Q: The target is a bacterial DUF2087 domain-containing protein: MPTLTLVPENWEQDFAYQRVRHLIKERFRRDTLPDLNALLFLIGVQELGRWQADFTKEEKRDLMHVAVCRLLAEDGHYRFLGRDDDGWPHYELTSKIPPTDLKGQEELLKEKIIAYFGDLEAEEGFIG

The starting nanobody, numbered sequentially along its chain, is: QGQLVESGGGLVQPGGSLRLSCADAGDANSIYRMAWYRQAPGKERELVARIMSGGGKKYADFVKGRFTISRDNAKSTLYLQMNSLKPEDTAMYYCAREEWHPRLGYEEYWGQGTRVTVSA

A: The structures and outcomes described here are a model's predictions, plausible but unverified by experiment.

Q: The first round makes G54R and Y106M. In the binder's CDR2, the Gly54 backbone hydrogen-bonds to target Asp62; in CDR3, Tyr106 rests on target Leu93 and Ile97. Does the variant hold on as well as before?

A: Yes, it is predicted to hold better, and becomes the template for further edits. Arg54 forms a salt bridge with target Glu59, while Met106 lies against target His65 and Val68, its backbone bonding to Gln105. The whole binder shifts, altering framework contacts too, so neither edit can take sole credit.

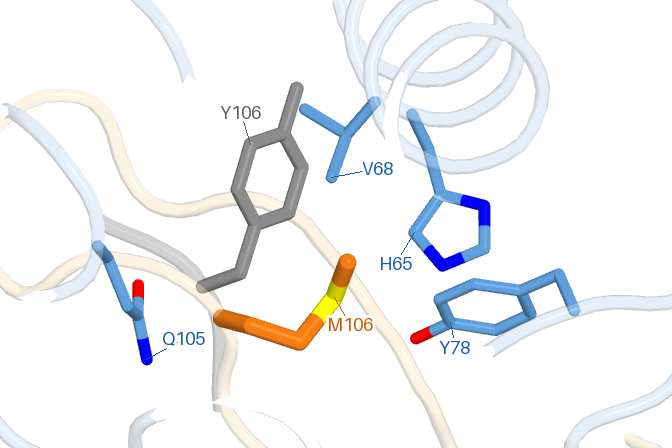
Y106M with the old binder overlaid on the new pose: old side chain gray, new one orange, and target His65, Val68, Tyr78 and Gln105 blue. These views use one predicted model apiece and draw its polar contacts as dashes; the text counts only contacts that most of the models share.

Q: Binder Lys57 grazes target Asp84, and binder Leu104 grazes target Leu102. Is K57D with L104T favourable for binding?

A: No, the prediction is strongly unfavourable, with no reliable placement on the target. The template stays. Asp57 might repel target Asp84, but such faint contacts leave the cause unclear.

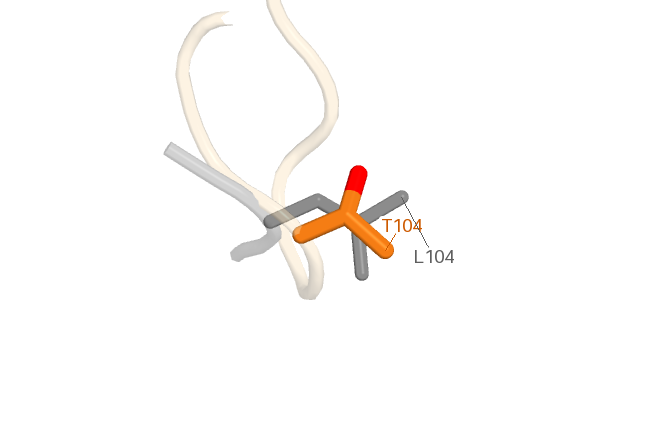
L104T overlaid on the earlier pose, with no target residue near enough to draw.

Q: Binder Arg54 pairs with target Glu59. Would R54I lose grip?

A: Yes, its predicted grip loosens greatly, and no convincing pose emerges. Isoleucine cannot form a salt bridge, which suggests that charge or reach matters here. Arg54 stays.

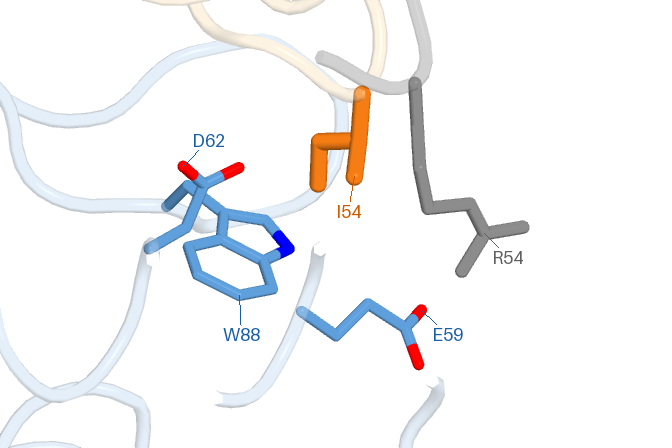
R54I with target Glu59, Asp62 and Trp88.

Q: Next come Y32F and G105Y. Binder Tyr32, in CDR1, brushes target Arg61, and binder Gly105 brushes target Leu102 and Gln105. Does this variant hold on as well?

A: No, it is expected to hold less well, and is set aside. Phe32 keeps the faint contact and Tyr105 leans on target Leu102, so the contacts do not explain the decline.

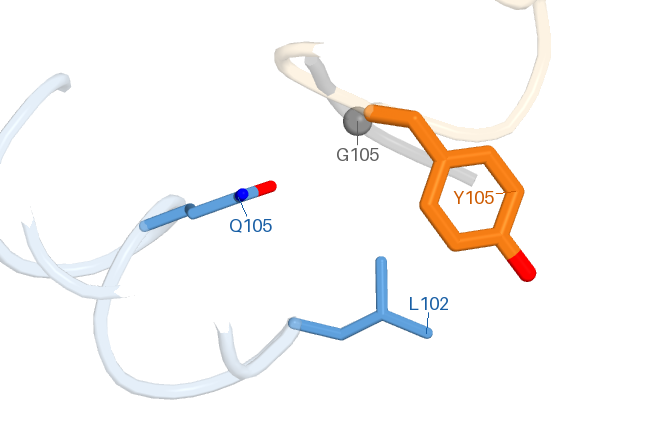
G105Y with target Leu102 and Gln105.

Q: Binder Trp100, in CDR3, hydrogen-bonds to target Asn37 and sits against Leu40, Met64, Val68 and Leu109. Is W100Y favourable?

A: Yes, it is computed to be favourable, and joins the template. Tyr100 keeps the hydrogen bond and nestles among target Asn37, Leu40, Met64, His65 and Val68. The smaller ring probably fits this largely hydrophobic patch better while still offering a polar group.

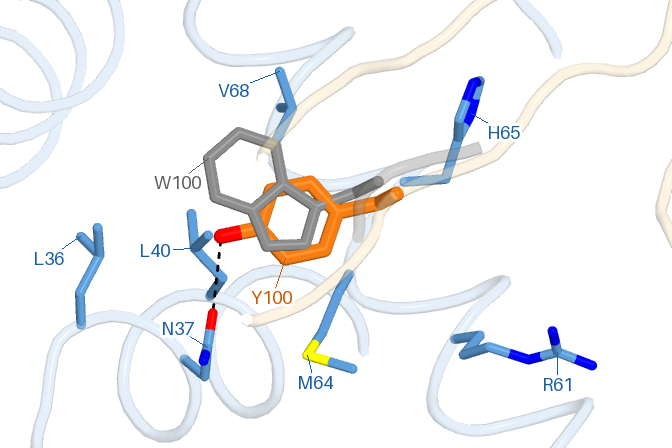
W100Y with target Asn37, Leu40, Met64, His65 and Val68.

Q: Binder Lys57 only skims target Asp84. Would K57A loosen the grip?

A: No, the modelled grip tightens, and the edit is kept. Ala57 has little contact with target Asp84 and His90, so the benefit may be indirect. Binder Arg33 leaves target His65 for a salt bridge with target Glu58, though this brings it near the target's like-charged Arg61.

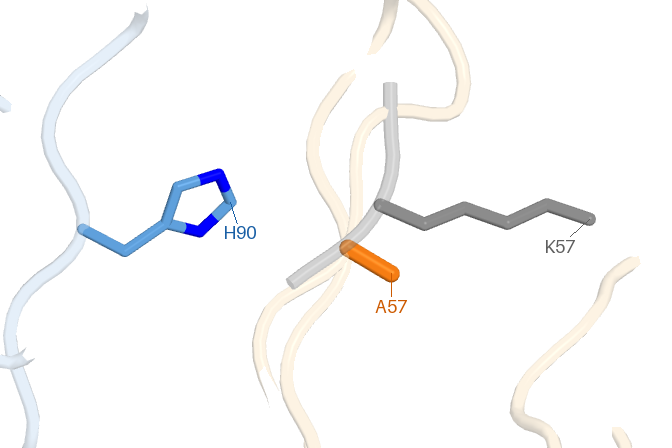
K57A with target His90.

Q: Binder Ser53 touches target Glu58 and hydrogen-bonds to Asp62 through both backbone and side chain. Binder Gly56 grazes target Asp84 and His90. Does a variant with S53I and G56S still hold on?

A: It is predicted to hold far less well, without a dependable pose, so the template stands. Losing the hydroxyl at 53 is a plausible cause, but this round cannot separate the edits.

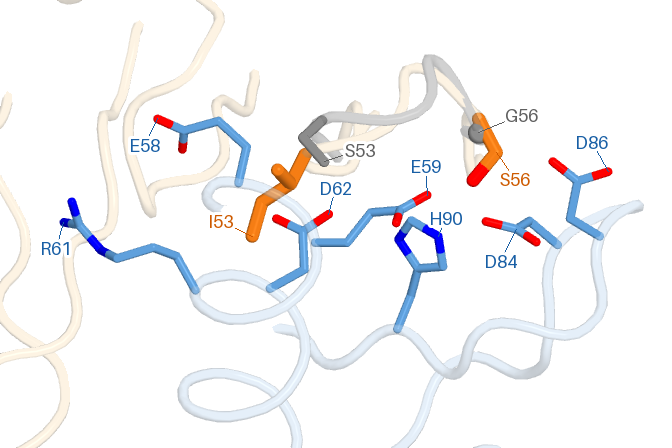
S53I and G56S overlaid on the earlier pose, with target Glu58, Asp62, Asp84 and His90.

Q: Binder Tyr32 and Ser53 both now rest on target Glu58, the serine also bonding to Asp62. Is Y32N with S53I favourable?

A: No, it is computed to be very unfavourable, and is dropped. The pose is again uncertain, and suspicion falls on the shared edit, S53I.

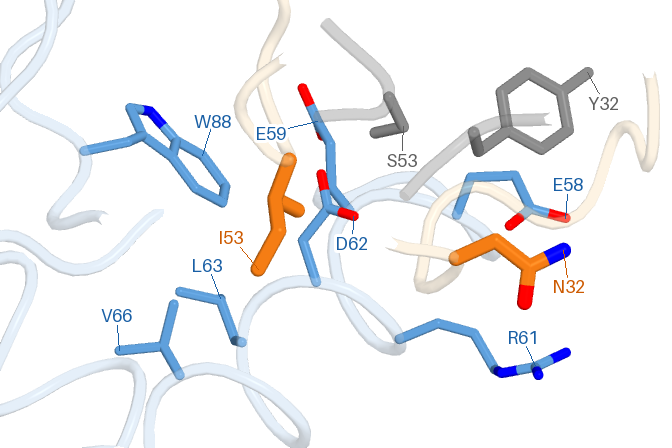
S53I and Y32N overlaid on the earlier pose, with target Glu58, Arg61 and Asp62.

Q: Would S53I alone, replacing that serine bonded to target Asp62, lose grip?

A: Yes, the expected grip loosens sharply, with no trustworthy pose, so Ser53 stays. This edit suffices to do the damage, probably by putting a bulky hydrocarbon where an acidic patch suits a small hydrogen-bond donor.

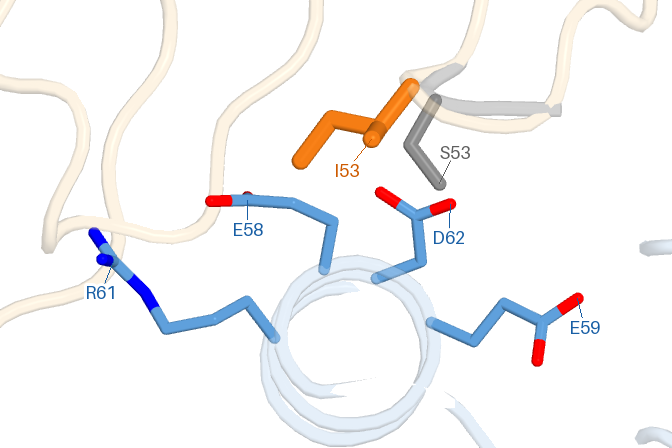
S53I overlaid on the earlier pose, with target Glu58, Glu59, Arg61 and Asp62.

Q: Now come G56S, K58F and E107K. Binder Gly56 skims target Asp84 and His90, binder Lys58 lies along target Leu81, Gly82, Arg83 and His90, and binder Glu107 has no lasting contact. Does the variant hold on as well?

A: Yes, better in the model, and all three edits enter the template. Phe58 covers the lysine's patch plus target Asp84, Ser56 brushes target Asp84 and Asp86, and Lys107 brushes target Thr100. Binder Arg33 returns to target His65, and binder Glu44 pairs with target Arg79. A flat ring plausibly suits the target's strand, though the credit cannot be divided here.

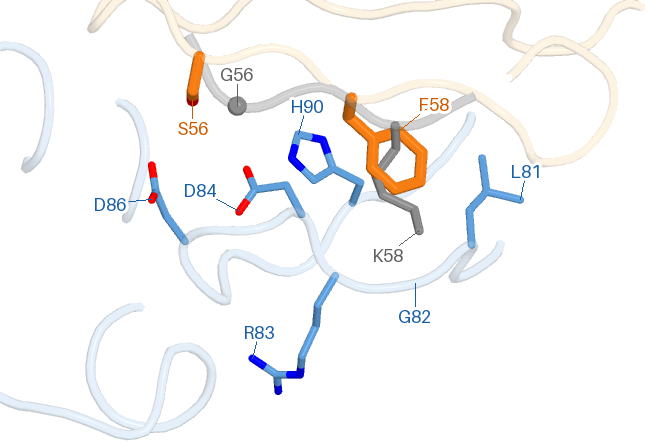
K58F and G56S with target Leu81, Gly82, Arg83, Asp84, Asp86 and His90.

Q: Binder Phe58 spans target Leu81 through Asp84, plus His90. Is F58L favourable?

A: No, it is predicted to be highly unfavourable, and Phe58 remains. Leu58 keeps the other contacts but misses target Asp84. Binder Arg54 loses a salt bridge to that aspartate, as does binder Glu44 to target Arg79. The ring's breadth seems to matter beyond simple hydrophobicity.

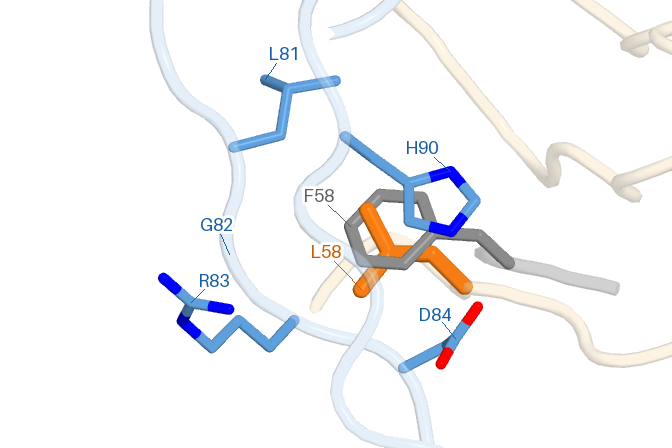
F58L with target Leu81, Gly82, Arg83, Asp84 and His90.

Q: Binder Arg54 now bridges to target Asp84 and Asp86 and leans on Trp88. Would R54K lose grip?

A: No, the computed grip stays about the same, and the template keeps arginine. Lys54 rests against target Glu59 instead. Given the isoleucine result, a long, positive side chain seems to be what these acidic surroundings suit.

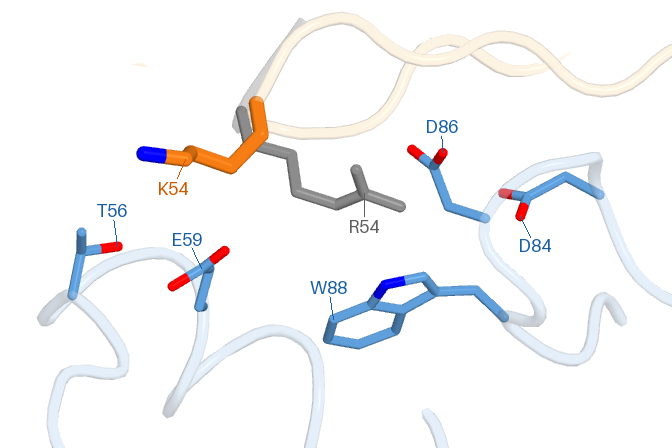
R54K with target Glu59, Asp84, Asp86 and Trp88.

Q: What about M52L, F58Y and G105T? Binder Met52 touches target Asp62, Trp88 and His90, binder Phe58 covers target Leu81 through Asp84 and His90, and binder Gly105 grazes target Leu102 and Gln105. Is the hold as good?

A: No, the predicted hold is far weaker, and none is kept. Leu52 retains only target His90, Tyr58 loses target Gly82 and Arg83, and Thr105 meets target Gln105. Thinner CDR2 packing may be responsible, but no edit is isolated.

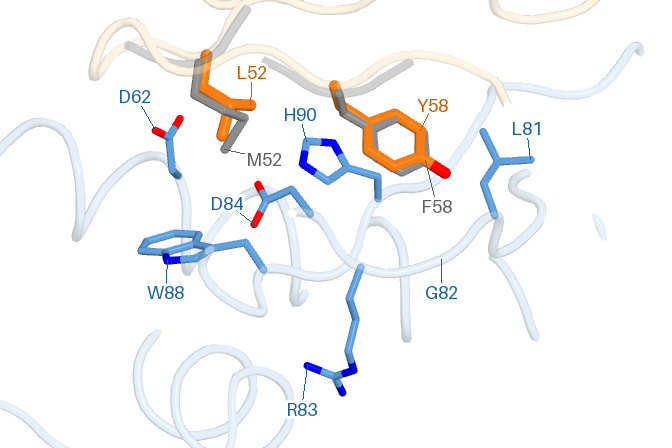
F58Y and M52L with target Asp62, Gly82, Arg83, Trp88 and His90.

Q: Binder Glu98 sits against target His65, which binder Glu99 just brushes. Is E98Y with E99Q favourable?

A: No, it is modelled as strongly unfavourable, and is discarded. Tyr98 reaches target His65 and Leu93, while Gln99 has no stable partner. Binder Met52, Tyr100 and Glu108 lose contacts with target Trp88, Asn37 and Tyr78 respectively, so the added bulk or lost charge may unsettle the wider interface.

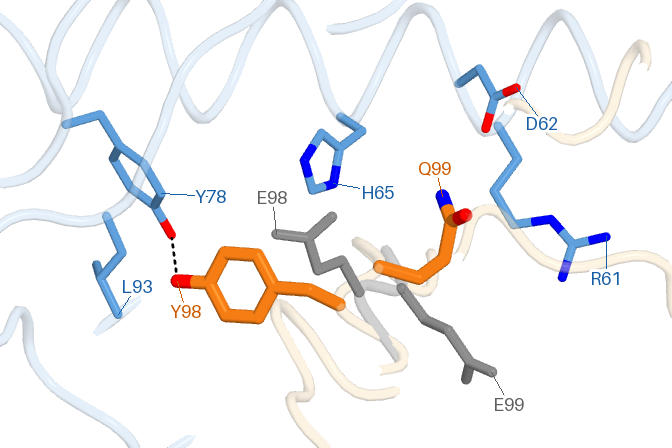
E98Y and E99Q with target His65, Tyr78 and Leu93.

Q: Binder Gly105 skims target Leu102 and Gln105, and binder Glu108 hydrogen-bonds to target Tyr78. Would G105R with E108F lose grip?

A: No, the expected grip is about the same, so the template stays. Arg105 lies against target Leu36, Leu102 and Gln105, hydrogen-bonds to Asn37 and forms a salt bridge with Glu106. Phe108 trades the hydrogen bond for packing against target Tyr78 and Leu93. Packing lost by binder Arg50, Met52 and Tyr100 may offset these gains.

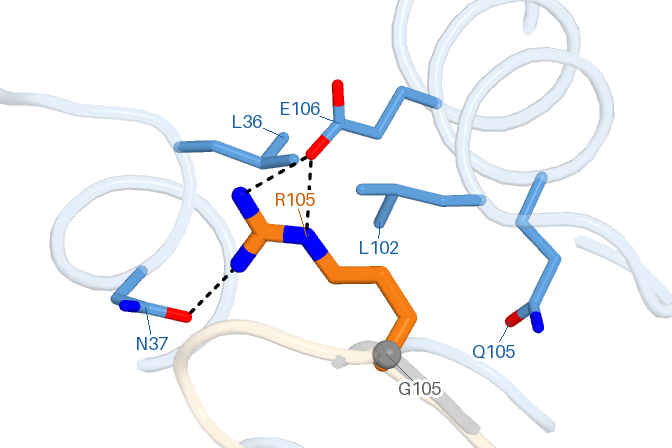
G105R with target Leu36, Asn37, Leu102, Gln105 and Glu106.

Q: Which design is best overall?

A: The template carrying G54R, G56S, K57A, K58F, W100Y, Y106M and E107K is predicted to be far better than the start, with a confidently modelled interface: QGQLVESGGGLVQPGGSLRLSCADAGDANSIYRMAWYRQAPGKERELVARIMSRGSAFYADFVKGRFTISRDNAKSTLYLQMNSLKPEDTAMYYCAREEYHPRLGMKEYWGQGTRVTVSA

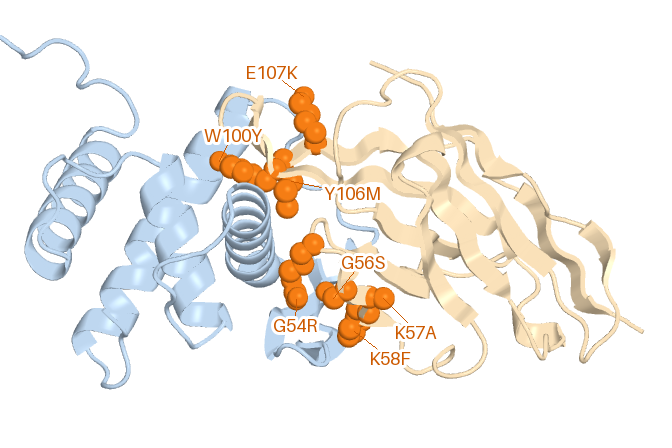
The final complex, with the target pale blue, the binder pale orange and the side chains that differ from the start as orange spheres.

Q: What does this target want from a binder?

A: In CDR2, the predictions favour a small hydrogen-bond donor at 53 for target Asp62, arginine or lysine at 54 for the nearby acids, and phenylalanine at 58 across target Leu81 through Asp84. Alanine does better than lysine at 57. In CDR3, they favour tyrosine at 100, bonding to target Asn37 amid hydrophobic helix residues.

With less direct support, they favour keeping Met52 against target Trp88, Met106 and Glu98 against target His65, and the polar links from binder Tyr37, Glu44 and Arg50 to the target's strands.

They argue against isoleucine at 53 or 54 and leucine at 58. Aspartate at 57, leucine at 52, and tyrosine at 58 or 98 are suspect, but appear only alongside other edits. Extra contacts at 105 and 108 bring no predicted gain when packing elsewhere gives way.